# Antibody Fv design against glycine cleavage system H protein

The target is glycine cleavage system H protein from Sedimenticola.

Target sequence: MQLPDDRRYSPEHVWALVENNELVVGITDHAQSALGSVVSLDLPAKGQNICTSDICGTIESMKTASDLIAPLNARVVDINDSVEMDPEMINEDPYGEGWLLRLTEFDMEEYHKLLDAGSYQELIE

Starting Fv, numbered sequentially along each chain: VH: EVQLVQSGAEVKKPGASVKVSCKASGFPFLYYSIHWVRQRPGQGLEWIGWIVTSSGFTMFDPKFQGKARITVDASISTAYLELSRLRSDDTAVYYCSRSYLSYWGQGTLVTVSS VL: AVVMTQTPLSLPVTLGQPASISCKSSQSLLQSNGNAYLNWFQQRPGQSPKRLIYLVSKRDSGVPDRFSGSGSGTDFTLKISRVEAEDLGVYYCWQGTHFPDTFGQGTKLEIK

The predicted pose of the binder on its target:
């Protein structure tokens, strides 16, 4: 799958997109493909703070479970209710309707330290 | 320079409402939240709630739910705290603060007395 | 809500001597990397609070290095290595990990 170049990526396979002064977060196509069909999520609550490199949630598939690793320090503004009701949206549209969290209070300098699409592509080979 | 400048002191009667302003400068306003904190006379700090300035989304400590309302006017980089149905125990200094309480306004004394 | 308990509530000090303030949370604030949304604030008489320490141990710009924060999980400490007259006032801890944000009761640092 082609990597969008409008966003940044973490080594833990999380994408982050700045939209309307907020940060939208989801897992990459690489990550969803490795997981297989997603069946449930455990996402942080609205108003909760998350810290870079910490586990902030869990994504469970038919095959396995994976930790959701926070890409930046931030505060949760919203979670994707549609994905909680239909987790396979993560598999079907990981970069679009499969988004997971919407965040605020992040540092733009830290955002720019995340991987661009080319650097992330090299990581996953 | 980061600054948060609040409106002046207010004297109100029980049952009235008050609206305190907090004008921000020196940082990109829409990337930060604004928090409100109160301090009653001789007492500690109490977190009231916050607003996401970009979307207007708010959350409040349950004890202020229905008492407090927080809004923004992004065009002038200003947040507001409105308190309704004031009682004498709402007498306090009210502070605005930026994300993670990194910078604080000078405070606004609201006095509620009959 | 997470309860933040500070001890002592009043701390008489001699200038030039060290001071230590404890803050305990009713729930773990520990993140996987040992960081937590735990800040320390100083409020001098008649002034607004000022942030000294964020993320447990990081000093804000302009804060003297005699101030240090440490701790993990539920137990956190603010230390002042040598108290100066300008350090007098009330110190608060705060947590922002768990909604709603909560403060400790405050510790008044005062001259013996």
């Amino acid at each position: 799958m082609q990597l969008p170049d409008d966003r940044r990526y973490s080594p833990e396979h999380v994408w982050a997109l700045v939209e309307n002064n907020e940060l939208v977060v989801g897992i990459t196509d690489h990550a969803q493909s490795a997981l297989g069909s997603v069946v449930s999520l455990d996402l942080p609550a609205k108003g909760q703070n998350i810290c870079t490199s910490d586990i902030c949630g869990t994504i469970e598939s038919m095959k396995t479970a994976s930790d959701l690793i926070a890409p930046l320090n931030a505060r949760v503004v919203d979670i994707n209710d549609s994905v909680e009701m239909d987790p396979e949206m993560i598999n079907e549209d990981p970069y679009g309707e499969g988004w997971l969290l919407r965040l605020t209070e992040f540092d733009m300098e830290e955002y720019h330290k995340l991987l661009d699409a080319g650097s992330y592509q090299e990581l996953i080979e | 320079e980061v600054q948060l400048v609040q409106s002046g002191a207010e004297v109100k009667k029980p049952g009235a409402s008050v609206k305190v302003s907090c004008k921000a400068s020196g940082f990109p306003f829409l990337y930060y939240s604004i928090h409100w904190v109160r301090q009653r006379p001789g007492q500690g700090l109490e977190w009231i709630g916050w607003i996401v300035t970009s979307s207007g989304f708010t959350m409040f400590d349950p004890k202020f739910q229905g008492k407090a309302r927080i809004t923004v006017d992004a065009s002038i980089s200003t947040a507001y705290l409105e308190l309704s149905r004031l009682r004498s125990d709402d007498t306090a200094v009210y502070y605005c603060s930026r994300s993670y309480l990194s910078y604080w306004g000078q405070g606004t004394l609201v006095t509620v007395s009959s | 809500a997470v309860v933040m308990t500070q001890t002592p509530l009043s701390l008489p000090v001699t200038l030039g001597q060290p001071a230590s303030i404890s803050c305990k949370s009713s729930q773990s604030l520990l993140q996987s990397n040992g960081n937590a949304y735990l800040n320390w604030f100083q409020q001098r008489p008649g002034q607004s609070p000022k942030r000294l320490i964020y993320l447990v141990s990081k000093r804000d710009s302009g804060v003297p290095d005699r101030f240090s924060g440490s701790g993990s999980g539920t137990d956190f400490t603010l230390k002042i290595s040598r108290v100066e007259a300008e350090d007098l006032g009330v110190y608060y801890c705060w947590q922002g990990t768990h909604f709603p944000d909560t403060f400790g009761q405050g510790t008044k640092l005062e001259i013996k």

All structures are computed, and the effect of each change is judged from a calculated interface score, with no experimental measurement.

## VH V52P / VL Y37W

The candidate combines VH V52P in CDR-H2 with VL Y37W in CDR-L1. It is far superior to the starting design by the score and becomes the reference.

VH P52 lies against target V77 and T104, as the valine does, but its ring restricts the loop backbone. VL W37 gives up the tyrosine's hydrogen bond to the target I50 backbone, keeps the packing on N49, I50 and C51, and extends it to N73. Elsewhere, VH W50 gains contact with target G47 and a hydrogen bond to E105, while VH S55 and S99 lose their bonds to target E22 and E105, respectively. A stiffer loop and a broader aromatic face are both plausible benefits, and this pair cannot separate them.

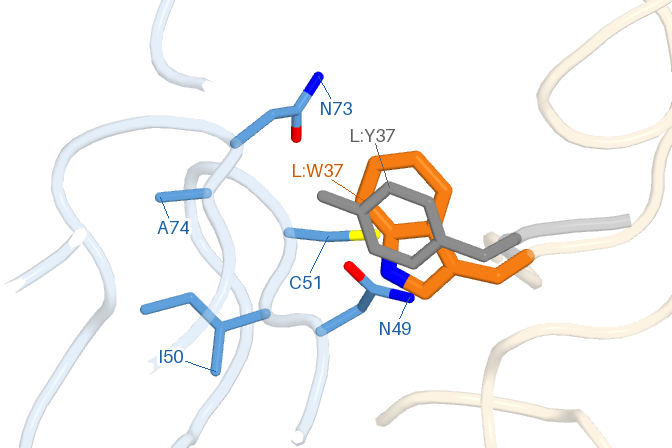
VL Y37W beside target N49, I50, C51 and N73, with the old side chain gray, the new one orange and target residues blue. These views use one predicted model apiece and draw its polar contacts as dashes; the discussion ignores those that don't recur across predictions.

## VH Y32M/P52F

With VH Y32M in CDR-H1 and VH P52F in CDR-H2, the candidate is far inferior by the score.

In the reference, VH Y32 only grazes target T104, and VH P52 rests on V77 and T104. The candidate yields no reliable binding pose, so its contacts cannot be read. Phenylalanine may be too bulky for a space that accepts proline or valine, or the tyrosine may support its own loop.

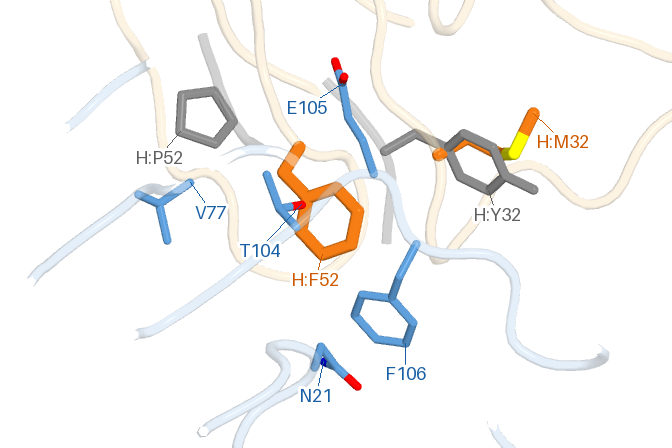
VH P52F and Y32M with target V77, T104, E105 and F106.

## VH S99Y / VL F99Y

Tyrosine enters both third loops, through VH S99Y and VL F99Y. By the score, the result is far inferior to the reference.

VH S99 sits directly against target E105, whereas VL F99 has only marginal contact with target R75. After the changes, the Fv cannot be placed on the target with confidence. Crowding of the glutamate by a large ring is a reasonable guess, although the added VL hydroxyl is not tested alone.

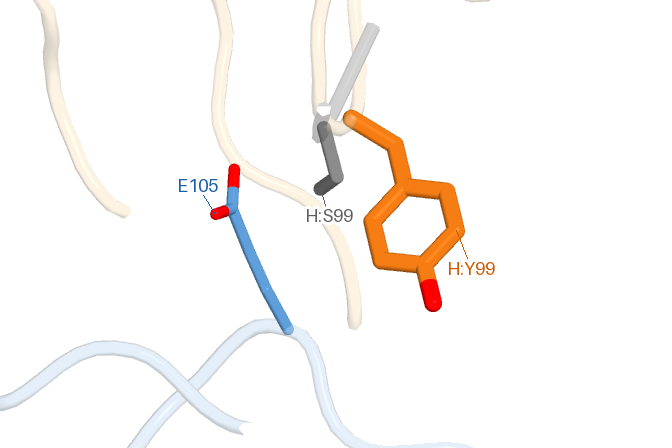
VH S99Y next to target E105.

## VH Y31D

The single CDR-H1 change VH Y31D is inferior by the score, and by a wide margin.

The tyrosine covers target V18, N21, F106 and M108 and hydrogen-bonds to N21. Aspartate retains a bond to N21 but none of the packing. A few contacts form in CDR-H2, including a hydrogen bond from VH S55 to target E22, without making up the difference. The tyrosine's value probably lies in covering a largely nonpolar patch, which a short, charged side chain does poorly.

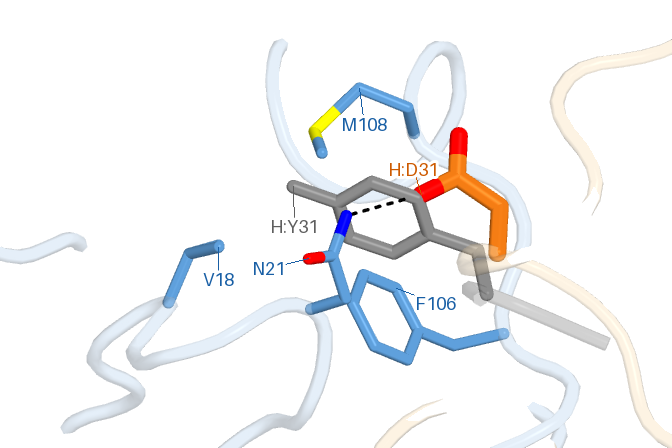
VH Y31D with target V18, N21, F106 and M108.

## VH Y31V/S55A

Pairing VH Y31V with the CDR-H2 change VH S55A gives a candidate that is far inferior by the score.

No dependable pose emerges. In the reference, VH S55 merely brushes target E22 and V77, so suspicion falls more on the loss of VH Y31. Valine is nonpolar but probably too short to span target V18, F106 and M108, and its side chain cannot hydrogen-bond to N21. The alanine may also contribute.

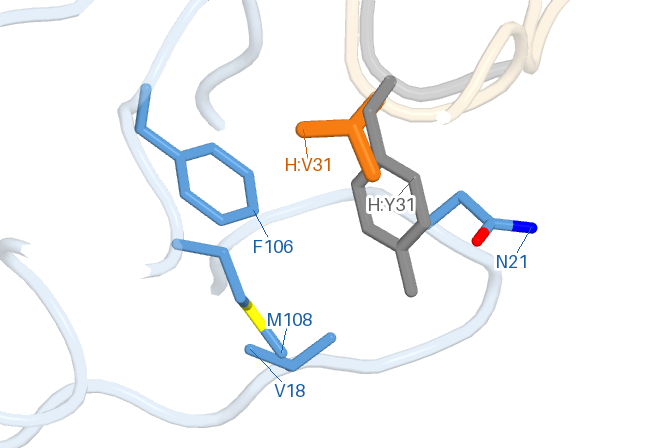
VH Y31V facing target V18, N21, F106 and M108.

## VH Y31W / VL S32N

This candidate carries VH Y31W and, in CDR-L1, VL S32N. The score marks it as inferior to the reference.

VH W31 still covers target V18, N21 and F106, but loses M108 and the hydrogen bond to N21. VL N32 keeps its backbone bond to target D54 and packs against D54 and I55, yet lacks the serine's side-chain bond to D54 and its bond to the I55 backbone. Both larger residues appear to fit less precisely, and either could account for the decline.

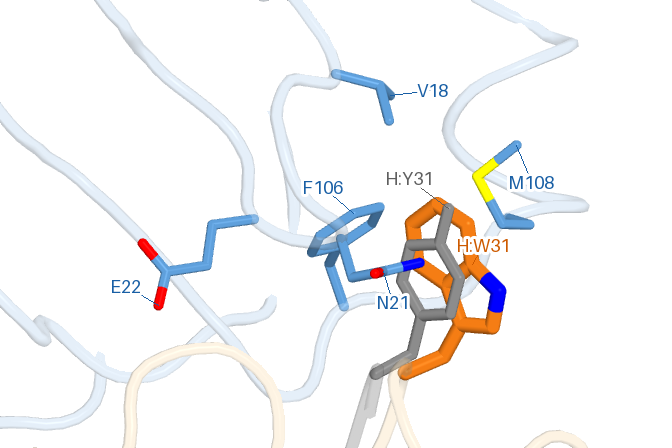
VH Y31W among target V18, N21, E22, F106 and M108.

## VH L30N

VH L30N, in CDR-H1, proves inferior by the score.

Leucine and asparagine both lie against target N21, and the new amide adds no hydrogen bond. The neighboring VH Y31 loses its contact with target V18. Leucine may therefore help to seat the tyrosine, an indirect role that its own contact does not reveal.

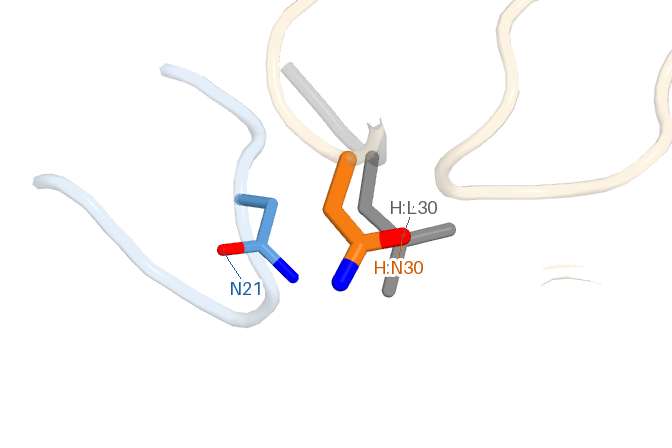
VH L30N beside target N21.

## VH S99T / VL W37Y

VH S99T in CDR-H3 is combined with VL W37Y, a return to the starting residue. The candidate comes out far inferior by the score.

VL Y37 recovers the hydrogen bond to the target I50 backbone but no longer reaches N73. VH T99 contacts target E105 as serine does, while VH Y100 stops packing on E105 and VL S32 stops packing on target I55. The result is consistent with the larger ring mattering more than the hydrogen bond, but threonine's extra methyl group could also disturb CDR-H3.

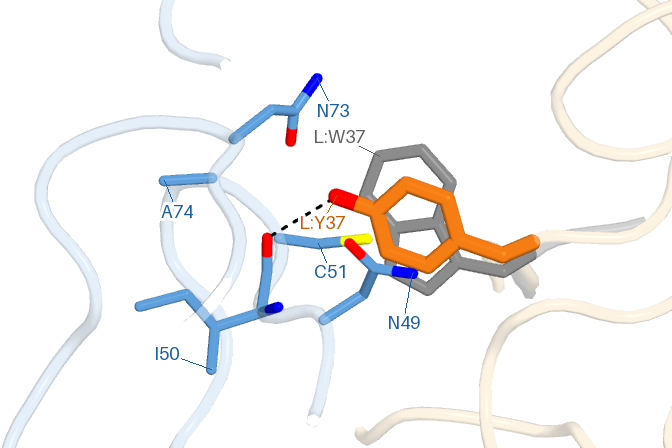
VL W37Y with target N49, I50, C51 and N73.

## VH P52V / VL Q31M

Here the reversion VH P52V accompanies VL Q31M in CDR-L1. Against the reference, the pair is far inferior by the score.

Neither position changes partners: VH V52 touches target V77 and T104, and VL M31 touches target C51 and D54. The losses are nearby in CDR-H2, where VH W50 gives up its contact with target G47 and its bond to E105, and VH S54 no longer packs on target E22. Those VH W50 contacts first appear in the candidate that introduces proline, suggesting that proline organizes the loop.

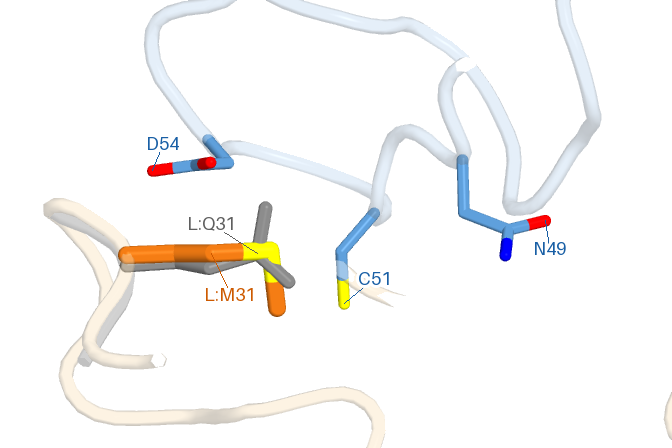
VL Q31M near target N49, C51 and D54.

## VH S55N/Y100W

The candidate with VH S55N in CDR-H2 and VH Y100W in CDR-H3 is inferior by the score.

VH N55 forms a hydrogen bond to target E22, which the serine hardly reaches. VH W100 packs against target N49, A74 and E105, but loses the tyrosine's bonds to the A74 and E105 backbone. Trading these polar contacts for bulk may be unfavorable, though the cost cannot be assigned to one change.

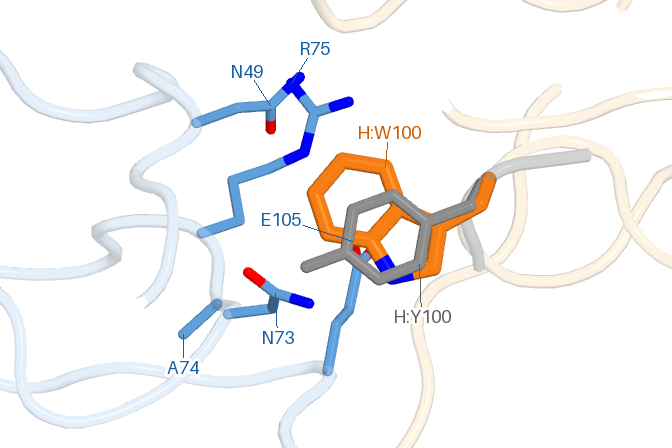
VH Y100W with target N49, A74, R75 and E105.

## VL Q31M

Made alone, VL Q31M is superior by the score and is carried into the new reference.

Methionine contacts the same target residues as glutamine, C51 and D54. VH S54 gains contact with target N21, and VL N33 loses a backbone bond to target D54. These shifts do not clearly explain the gain, but a flexible, nonpolar side chain may suit the cysteine better than an amide does. The result also points to VH P52V as the damaging change in the earlier pair.

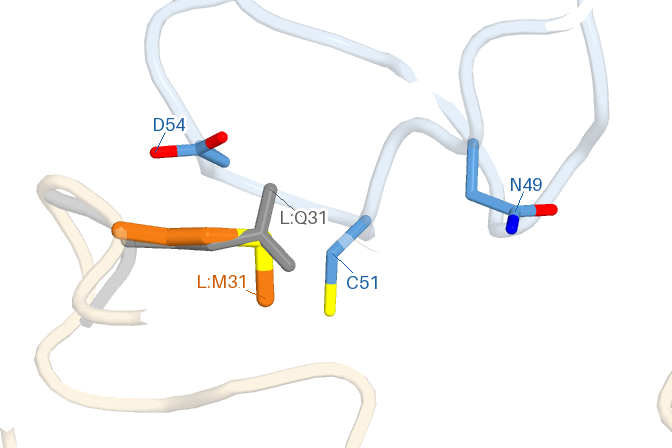
VL Q31M alongside target N49, C51 and D54.

## VL W37T

VL W37T leaves the candidate far inferior by the score.

Tryptophan spreads over target N49, I50, C51 and N73, whereas threonine only skims N49 and C51. VH Y100 exchanges its bond to the target E105 backbone for one to N49, and VH S99 bonds to E105, but these adjustments do not compensate. This isolated change supports the inference that the site needs a broad side chain.

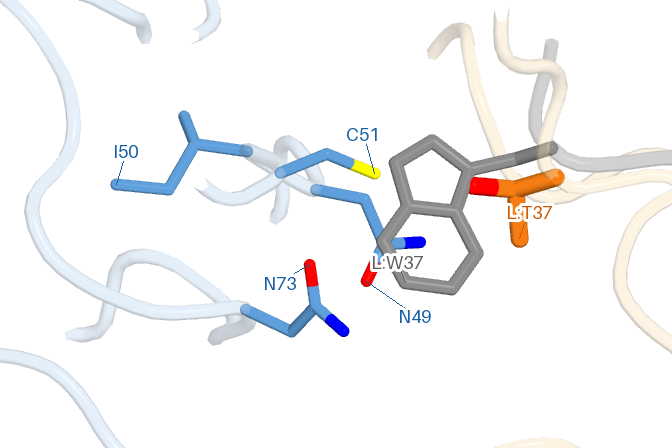
VL W37T opposite target N49, I50, C51 and N73.

## VH Y100K

By the score, VH Y100K in CDR-H3 is superior, and it becomes the reference.

The tyrosine bonds to the backbone of target A74 and E105 and packs on E105. Lysine drops the A74 bond, keeps one to the E105 backbone and adds another to E105 through its own main chain. VH H35 also regains a hydrogen bond to that glutamate. No salt bridge appears, so the benefit may come from a slimmer residue letting the polar groups settle around target E105, perhaps helped by the nearby positive charge.

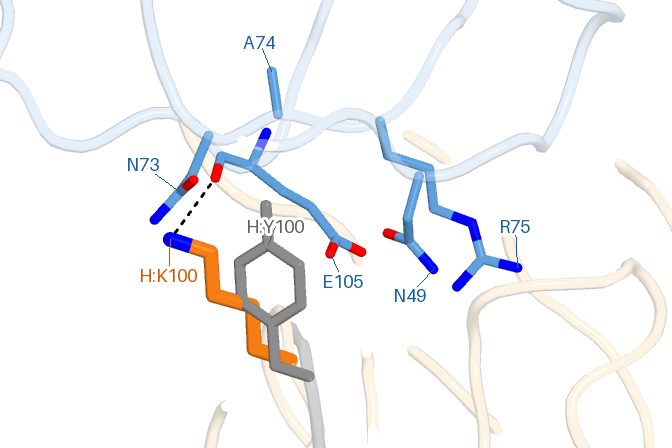
VH Y100K with target N49, A74, R75 and E105.

## VH T58A/S102D

VH T58A in CDR-H2 and VH S102D in CDR-H3 together are superior by the score, and both join the reference.

Neither position makes a persistent contact with the target, before or after. VH M59 gains contact with target G47, while VH F57 loses contact with target K46. The contacts do not explain the improvement. An effect on loop shape is possible, and neither change can be credited individually.

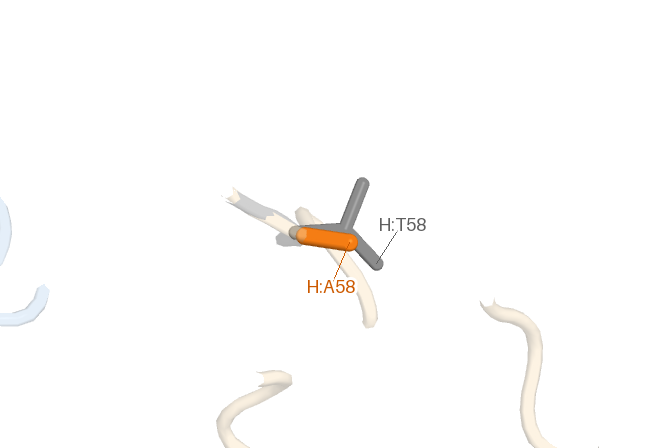
VH T58A, with no target residue close enough to be drawn.

## VH L30I / VL M31H

The combination of VH L30I and VL M31H, one in each first loop, is far inferior by the score and is not retained.

VH I30 still touches target N21. VL H31 keeps contact with target C51 and D54 and adds a hydrogen bond to D54. VH K100 forms a salt bridge with target E105 in place of its main-chain bond. The drop is not evident from these contacts. Isoleucine's branching near the backbone could disturb CDR-H1, or histidine could suit target C51 less well than methionine.

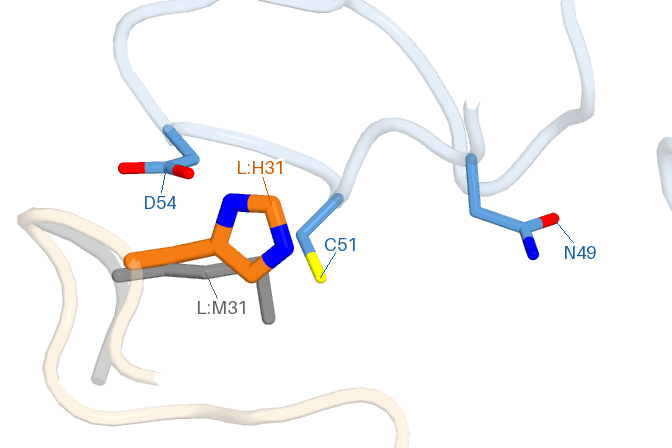
VL M31H beside target N49, C51 and D54.

## Final design

The best design carries VH V52P/T58A/Y100K/S102D and VL Q31M/Y37W. It is far superior to the start by the score, and its interface is predicted with confidence.

Final sequence: VH: EVQLVQSGAEVKKPGASVKVSCKASGFPFLYYSIHWVRQRPGQGLEWIGWIPTSSGFAMFDPKFQGKARITVDASISTAYLELSRLRSDDTAVYYCSRSKLDYWGQGTLVTVSS VL: AVVMTQTPLSLPVTLGQPASISCKSSQSLLMSNGNAWLNWFQQRPGQSPKRLIYLVSKRDSGVPDRFSGSGSGTDFTLKISRVEAEDLGVYYCWQGTHFPDTFGQGTKLEIK

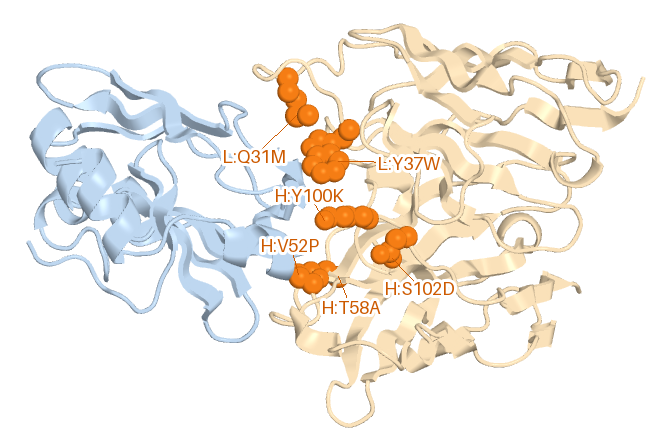
The final complex, with the target pale blue, the Fv pale orange and the side chains that differ from the start as orange spheres.

## What the target wants from a binder

The predictions favor two well-fitted aromatic residues: tyrosine at VH 31 over target V18, N21, F106 and M108, and tryptophan at VL 37 over target N49, I50, C51 and N73. Leucine is preferred at VH 30 next to the tyrosine, compact proline at VH 52 against target V77 and T104, and nonpolar methionine at VL 31 against target C51.

The modelled polar interface centers on target E105, which is hydrogen-bonded by VH S33, H35, W50 and K100, with the small VH S99 alongside. VL S32 and N33 engage the target loop from T52 to I55, VH S54 bonds to target E22, and VL D101 pairs with target R75. Most of these positions are never varied alone, so their individual importance is uncertain.

The predictions argue against shrinking either aromatic anchor or placing a negative charge at VH 31. They also discourage extra bulk at VH 52, 99 and 100, though that evidence comes from paired changes. An added hydrogen bond or salt bridge is no assurance of better predicted binding, and preserving the fit of the anchors and their loops appears to count for more.